The target is the periplasmic component of an ABC-type branched-chain amino acid transporter from Burkholderiales: MNLAKQSQEFGLTTGKQKLATFLTFINDVDGMGLDVAKGLVFPTAFYWDTDEDTRAWTRRWQQKSGFKRAPSVVQALTYVSVSHYLNAVKAAGSFDGDKATKAMSDLPIGSKLIKNARVRPEDGRVIMDLALVQVKTPQESKAPYDYYKVLSTIPGDEAFVSLADSACPRVKKS

The starting design is a 71-residue minibinder: SAMIIFFEDEDELKKIIRKQLRIVLGEDDDHGDDGDEVEKDPDEVERVAMRFFRRMLQQIVDYTAKFMRRS

The site is largely hydrophobic. The binder's second helix lies against target Trp61, Lys64, Thr78 and Tyr79, while its long fourth helix runs from target Tyr85 past Val126 to Pro43. Every structure and binding effect here, however plausible, is computed rather than measured.

## Variant 1: position 67

Problem: Hypothetically, would p.Phe67Met make this binder worse or better at binding the target?

Solution: Neither, by prediction. Near the end of the fourth helix, methionine keeps the ring's contacts with target Pro43 and Leu132 but loses Val41 as the pose shifts. A flexible hydrophobic chain apparently suffices. The starting design remains the running best.

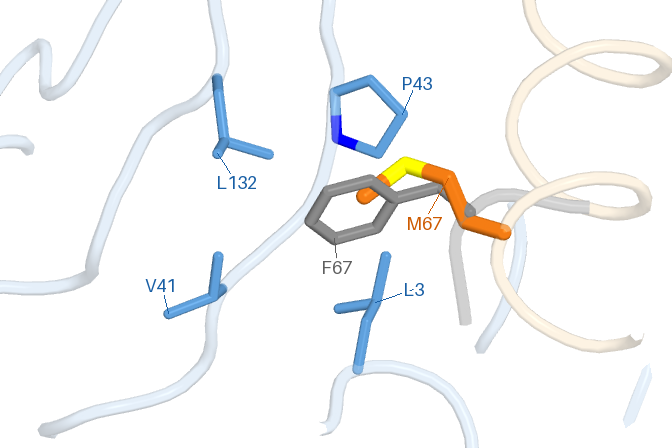
p.Phe67Met beside target Val41, Pro43 and Leu132, with the old side chain gray, the new one orange and target residues blue. Here and below, any dashes link polar atoms that lie close in one sampled model; some don't hold up in repeat predictions, and the text doesn't count them.

## Variant 2: positions 7 and 38

Problem: Is the variant with p.Phe7Val and p.Val38Ile predicted to bind better than, worse than or the same as the running best?

Solution: About the same, so neither mutation is kept. Shrinking first-helix Phe7 gives up target Ala20, while third-helix Ile38 meets target Phe95 as valine did. The pose moves, and the Ala20 contact seems dispensable.

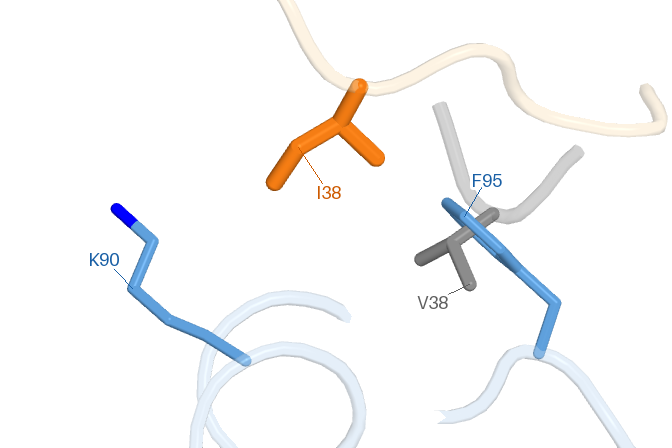
p.Val38Ile near target Lys90 and Phe95, with the old binder laid onto the new pose.

## Variant 3: position 52

Problem: How should p.Phe52Tyr rank against the running best in predicted binding?

Solution: Roughly level, and it is not kept. Fourth-helix Phe52 nestles among target Ser81, His84, Met104, Ile109, Val119 and Val126. Tyrosine, with its added hydroxyl, retains only Met104 and Val126. The shifted binder gains and loses contacts elsewhere, which may even things out.

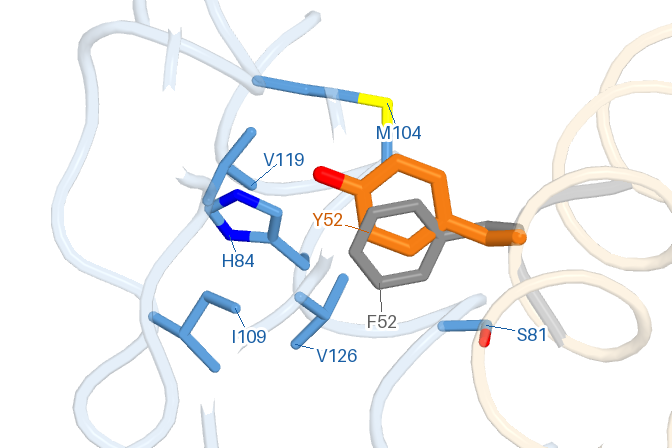
p.Phe52Tyr among target Ser81, His84, Met104, Ile109, Val119 and Val126.

## Variant 4: positions 23 and 63

Problem: Would p.Ile23Val with p.Tyr63Trp make predicted binding worse or better?

Solution: Worse, and both are dropped. Second-helix Ile23 lay against target Trp61, Lys64 and Ser65, and fourth-helix Tyr63 against target Pro43, Leu130, Ile154 and Ala159. The variant cannot be placed reliably, so there are no new contacts to explain the loss. Valine could be too short, or tryptophan too bulky.

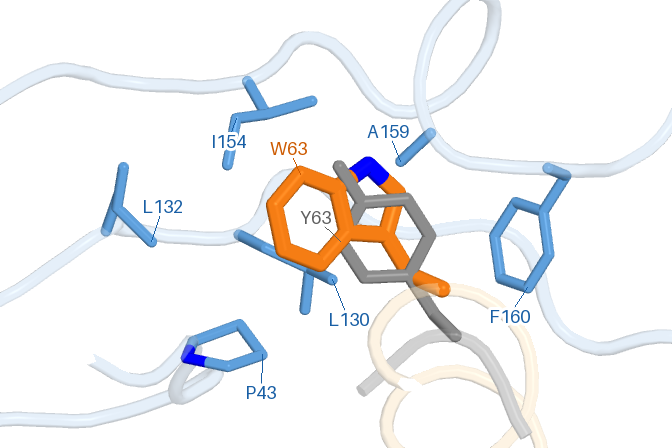
p.Tyr63Trp with target Pro43, Leu130, Ile154 and Ala159.

## Variant 5: position 28

Problem: Is p.Asp28Gln expected to bind better than, worse than or the same as the running best?

Solution: Far better, and it becomes the running best. This loop aspartate had no stable target contact, and glutamine only grazes target Leu86 and Lys90, too little to explain the gain. Nearby, binder Ile23 and Glu27 now reach target Tyr79, and binder Asp30 forms a salt bridge with target Lys64. Removing a charge from an acidic stretch may help this region settle.

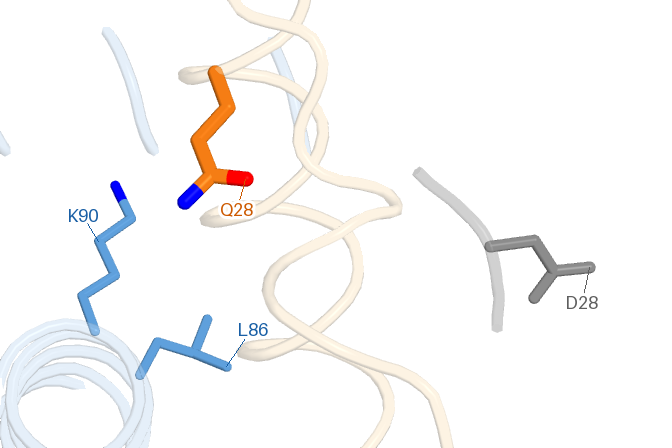
p.Asp28Gln near target Leu86 and Lys90, with the old binder laid onto the new pose.

## Variant 6: positions 27 and 53

Problem: Where should p.Glu27Leu with p.Phe53Trp rank against the running best in modelled binding?

Solution: Far below, so both are discarded. Second-helix Glu27 made a salt bridge with target Arg60 and a hydrogen bond to Tyr79. Leucine packs widely there but can form neither. In the fourth helix, Trp53 keeps phenylalanine's packing on target Val74, Leu77 and Thr78 and hydrogen-bonds to Val74 and Thr78, but the backbone bond to Ser81 goes. Binder Ile16 and Ile17 also leave target Thr78, perhaps crowded out. Either mutation could be responsible.

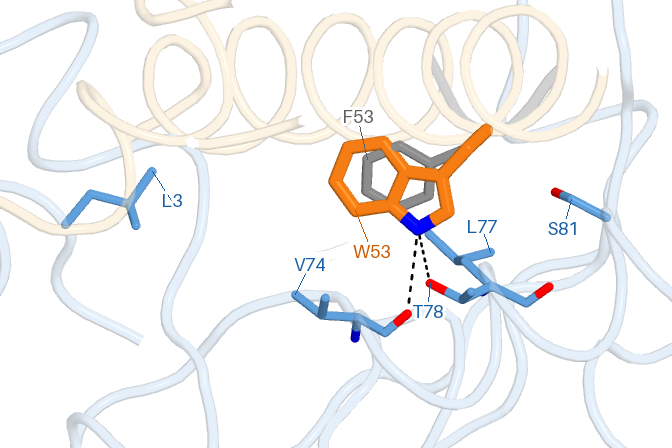
p.Phe53Trp beside target Val74, Leu77, Thr78 and Ser81.

## Variant 7: positions 45 and 60

Problem: Hypothetically, would p.Val45Ile with p.Ile60Gly weaken or strengthen binding?

Solution: The prediction is weaker binding, and neither is kept. Both sit in the fourth helix. Ile45 preserves valine's contact with target Tyr85, whereas Gly60 abandons target Ala45 and Met128. Glycine removes hydrophobic surface and tends to destabilize helices, making it the likelier, though unproven, cause.

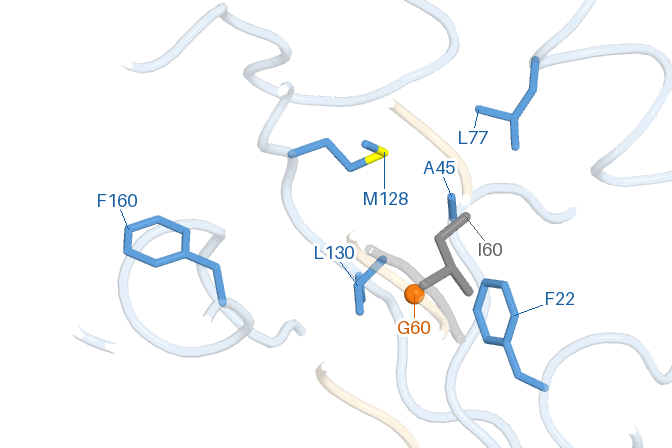
p.Ile60Gly near target Phe22, Ala45, Leu77 and Met128.

## Variant 8: position 59

Problem: Is predicted binding with p.Gln59Ala better, worse or the same?

Solution: Much the same, so the running best stands. Fourth-helix Gln59 hydrogen-bonds to target Arg125 and touches Phe160, and alanine keeps only the latter. The bond seems worth little, perhaps because water can replace it.

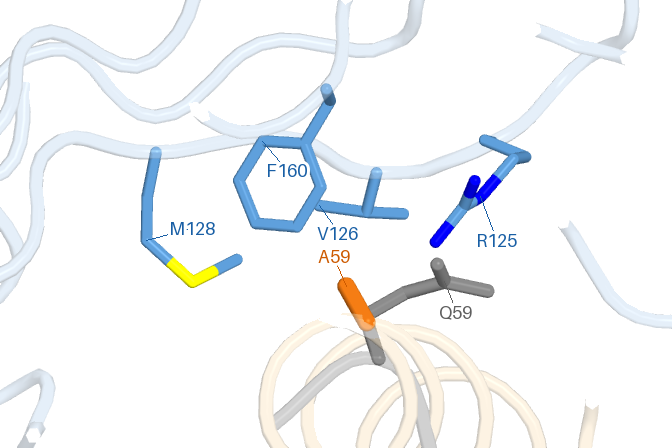
p.Gln59Ala beside target Arg125 and Phe160.

## Variant 9: positions 23 and 24

Problem: How should p.Ile23Val with p.Val24Ala rank in predicted binding?

Solution: Far below the running best, and both are dropped. Ile23 covered target Trp61, Lys64, Ser65 and Tyr79, but valine only brushes the first two. Ala24 keeps target Val82 while losing Tyr79 and Leu86, and the pose shifts. Trimming adjacent side chains probably loosens the second helix. Both variants with Val23 fare worse, though neither isolates it.

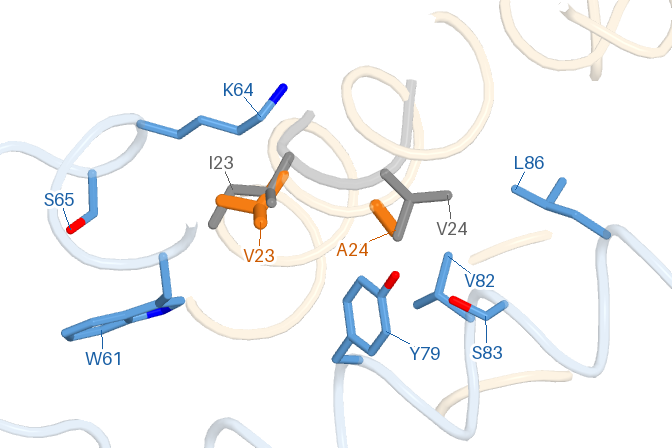
p.Ile23Val and p.Val24Ala facing target Trp61, Lys64, Tyr79, Val82 and Leu86.

## Variant 10: positions 31 and 44

Problem: Would p.His31Phe with p.Glu44Arg make modelled binding worse or better?

Solution: Better, and both join p.Asp28Gln in the running best. Loop His31 had no lasting contact, while phenylalanine reaches hydrophobic target Leu86. On the fourth helix, Arg44 trades glutamate's hydrogen bond to the target Gly97 backbone for one to the Phe95 backbone, and also lies against that residue. In the shifted pose, binder Asp34 and Val38 meet Phe95 too, though binder Asp30 loses its salt bridge. Fuller packing may explain the gain, but neither mutation can be credited alone.

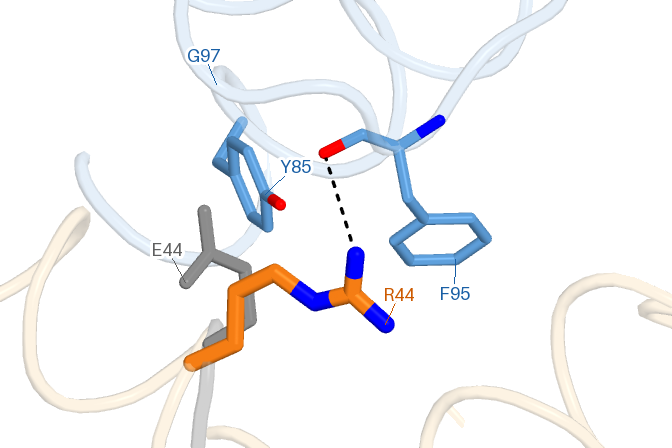
p.Glu44Arg near target Tyr85, Phe95 and Gly97.

## Variant 11: position 27

Problem: Is p.Glu27Arg predicted to bind better than, worse than or the same as the running best?

Solution: Far worse, so glutamate stays. It hydrogen-bonds to target Tyr79, whereas arginine finds no stable partner. The pose shifts, and binder Ile16 and Ile17 lose target Thr78. Target Arg60 and Lys64 plausibly repel a positive charge here. Like leucine earlier, arginine cannot stand in as the hydrogen-bond acceptor.

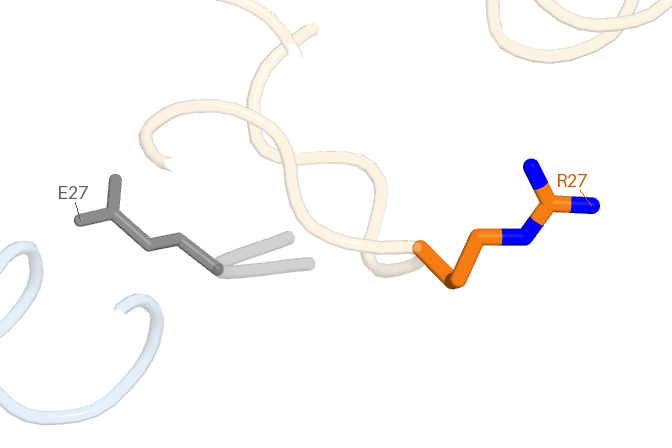
p.Glu27Arg, with the old binder laid onto the new pose and no target residue close enough to draw.

## Variant 12: positions 38 and 52

Problem: Where should p.Val38Ile with p.Phe52Leu rank in expected binding?

Solution: About level with the running best, and neither is kept. Ile38 again holds target Phe95. Leu52 retains only target Ser81 and His84 from the ring's pocket, while the shifted pose brings binder Leu25 onto target Leu86. As with tyrosine, losing contacts at position 52 appears to cost surprisingly little.

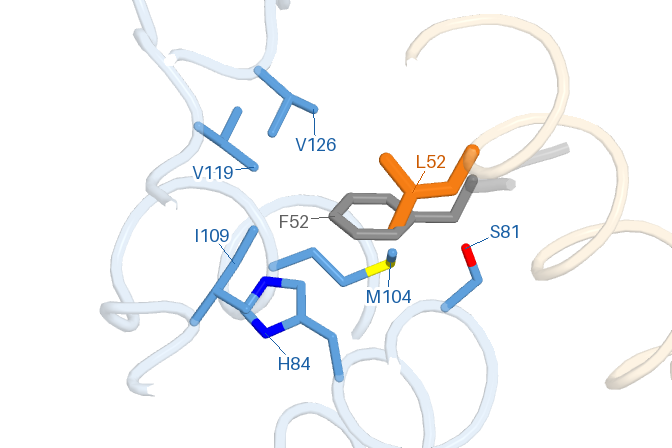
p.Phe52Leu among target Ser81, His84, Met104, Ile109, Val119 and Val126.

## Variant 13: positions 48 and 53

Problem: Hypothetically, would p.Val48His with p.Phe53Gln worsen or improve binding?

Solution: It is predicted to worsen, and both are discarded. Fourth-helix His48 keeps target Tyr85 but exchanges Met104 for Gly97. Gln53 keeps target Leu77 and the backbone bond to Ser81 but loses Val74 and Thr78. Polar groups probably suit this greasy surface poorly, though the two effects cannot be separated.

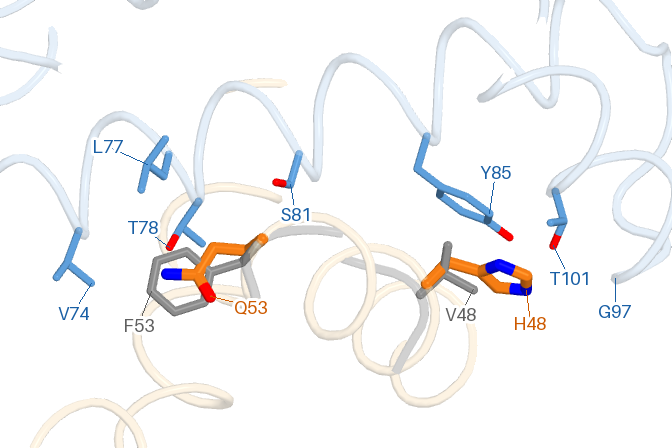
p.Val48His and p.Phe53Gln near target Val74, Leu77, Thr78, Tyr85 and Gly97.

## Variant 14: positions 5 and 25

Problem: Is modelled binding with p.Ile5Met and p.Leu25Met better, worse or the same?

Solution: About the same, so the running best is unchanged. First-helix Met5 gives up isoleucine's contact with target Gln17 and merely skims target Leu3. Second-helix Met25 brushes target Leu86, as leucine did. Both positions look peripheral.

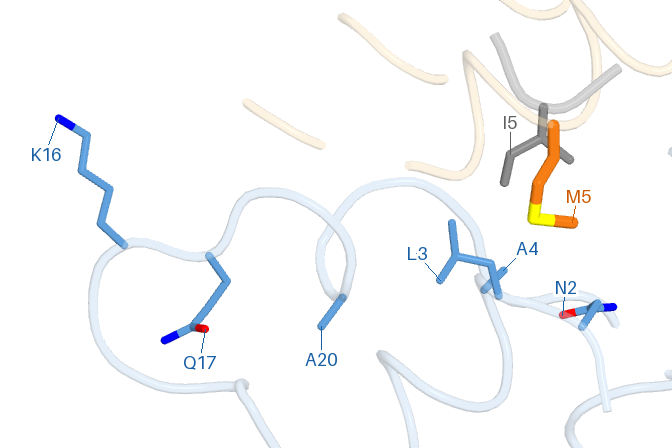
p.Ile5Met near target Leu3, Gln17 and Ala20.

## Variant 15: position 2

Problem: How should p.Ala2Thr rank against the running best in predicted binding?

Solution: Roughly level, and it is not kept. At the start of the first helix, alanine scarcely reaches target Ala20 and threonine makes no stable contact, so little seems to be at stake.

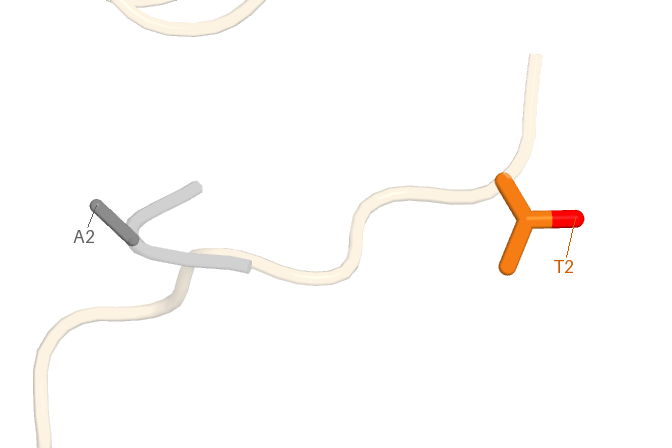
p.Ala2Thr, with the old binder laid onto the new pose and no target residue near enough to show.

## Variant 16: positions 31 and 62

Problem: Would p.Phe31Gln with p.Asp62Asn make predicted binding worse or better?

Solution: Neither, and the pair is not kept. Loop Gln31 loses target Leu86, while fourth-helix Asn62 grazes target Arg125 as aspartate did. Binder Glu39 takes over from its neighbours against target Phe95. This suggests that the ring at position 31 is not essential.

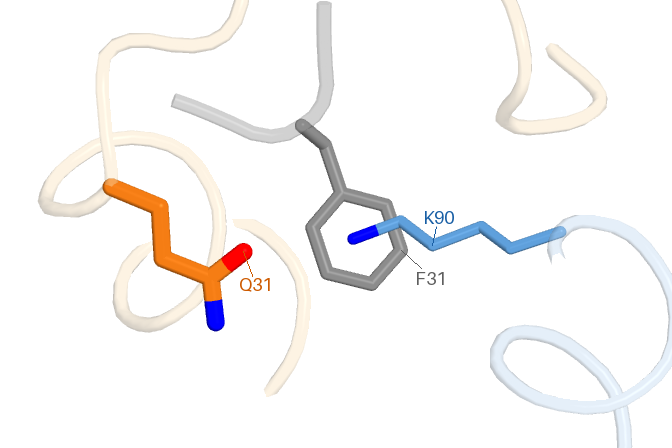
p.Phe31Gln near target Lys90, with the old binder laid onto the new pose.

## What the target wants

The overall best carries p.Asp28Gln, p.His31Phe and p.Glu44Arg, and is predicted to bind far better than the start, with a confidently modelled interface: SAMIIFFEDEDELKKIIRKQLRIVLGEQDDFGDDGDEVEKDPDRVERVAMRFFRRMLQQIVDYTAKFMRRS

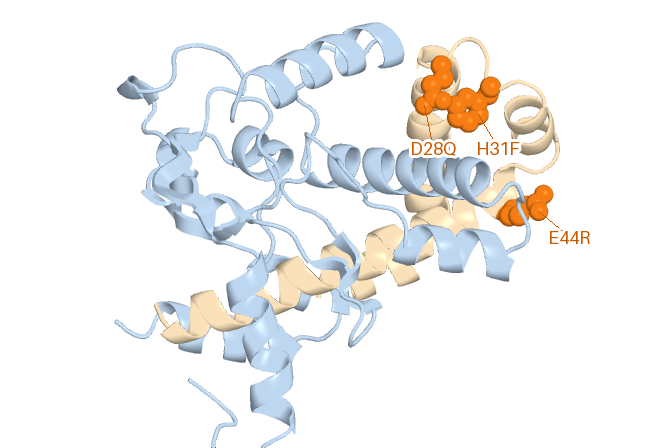
The final complex, with the target pale blue, the binder pale orange and side chains that differ from the start as orange spheres.

The predictions favor an interface carried by two binder helices. On the second, they favor full-sized hydrophobic side chains at 23 and 24 and glutamate at 27, all around target Tyr79, with neutral glutamine rather than aspartate at 28. On the fourth, they favor keeping hydrophobic Val48, Phe53 and Ile60 and aromatic Tyr63, although these were only changed in pairs. Arg44 against target Phe95 is favored together with Phe31, whose ring seems replaceable.

Binder positions 52, 59 and 67, and those tried in the first helix, tolerate the substitutions tested. The clearest thing to avoid is arginine at 27. Paired mutations also caution against leucine there, trimming 23 and 24, glycine at 60, polar residues at 48 and 53, and tryptophan at 53 or 63.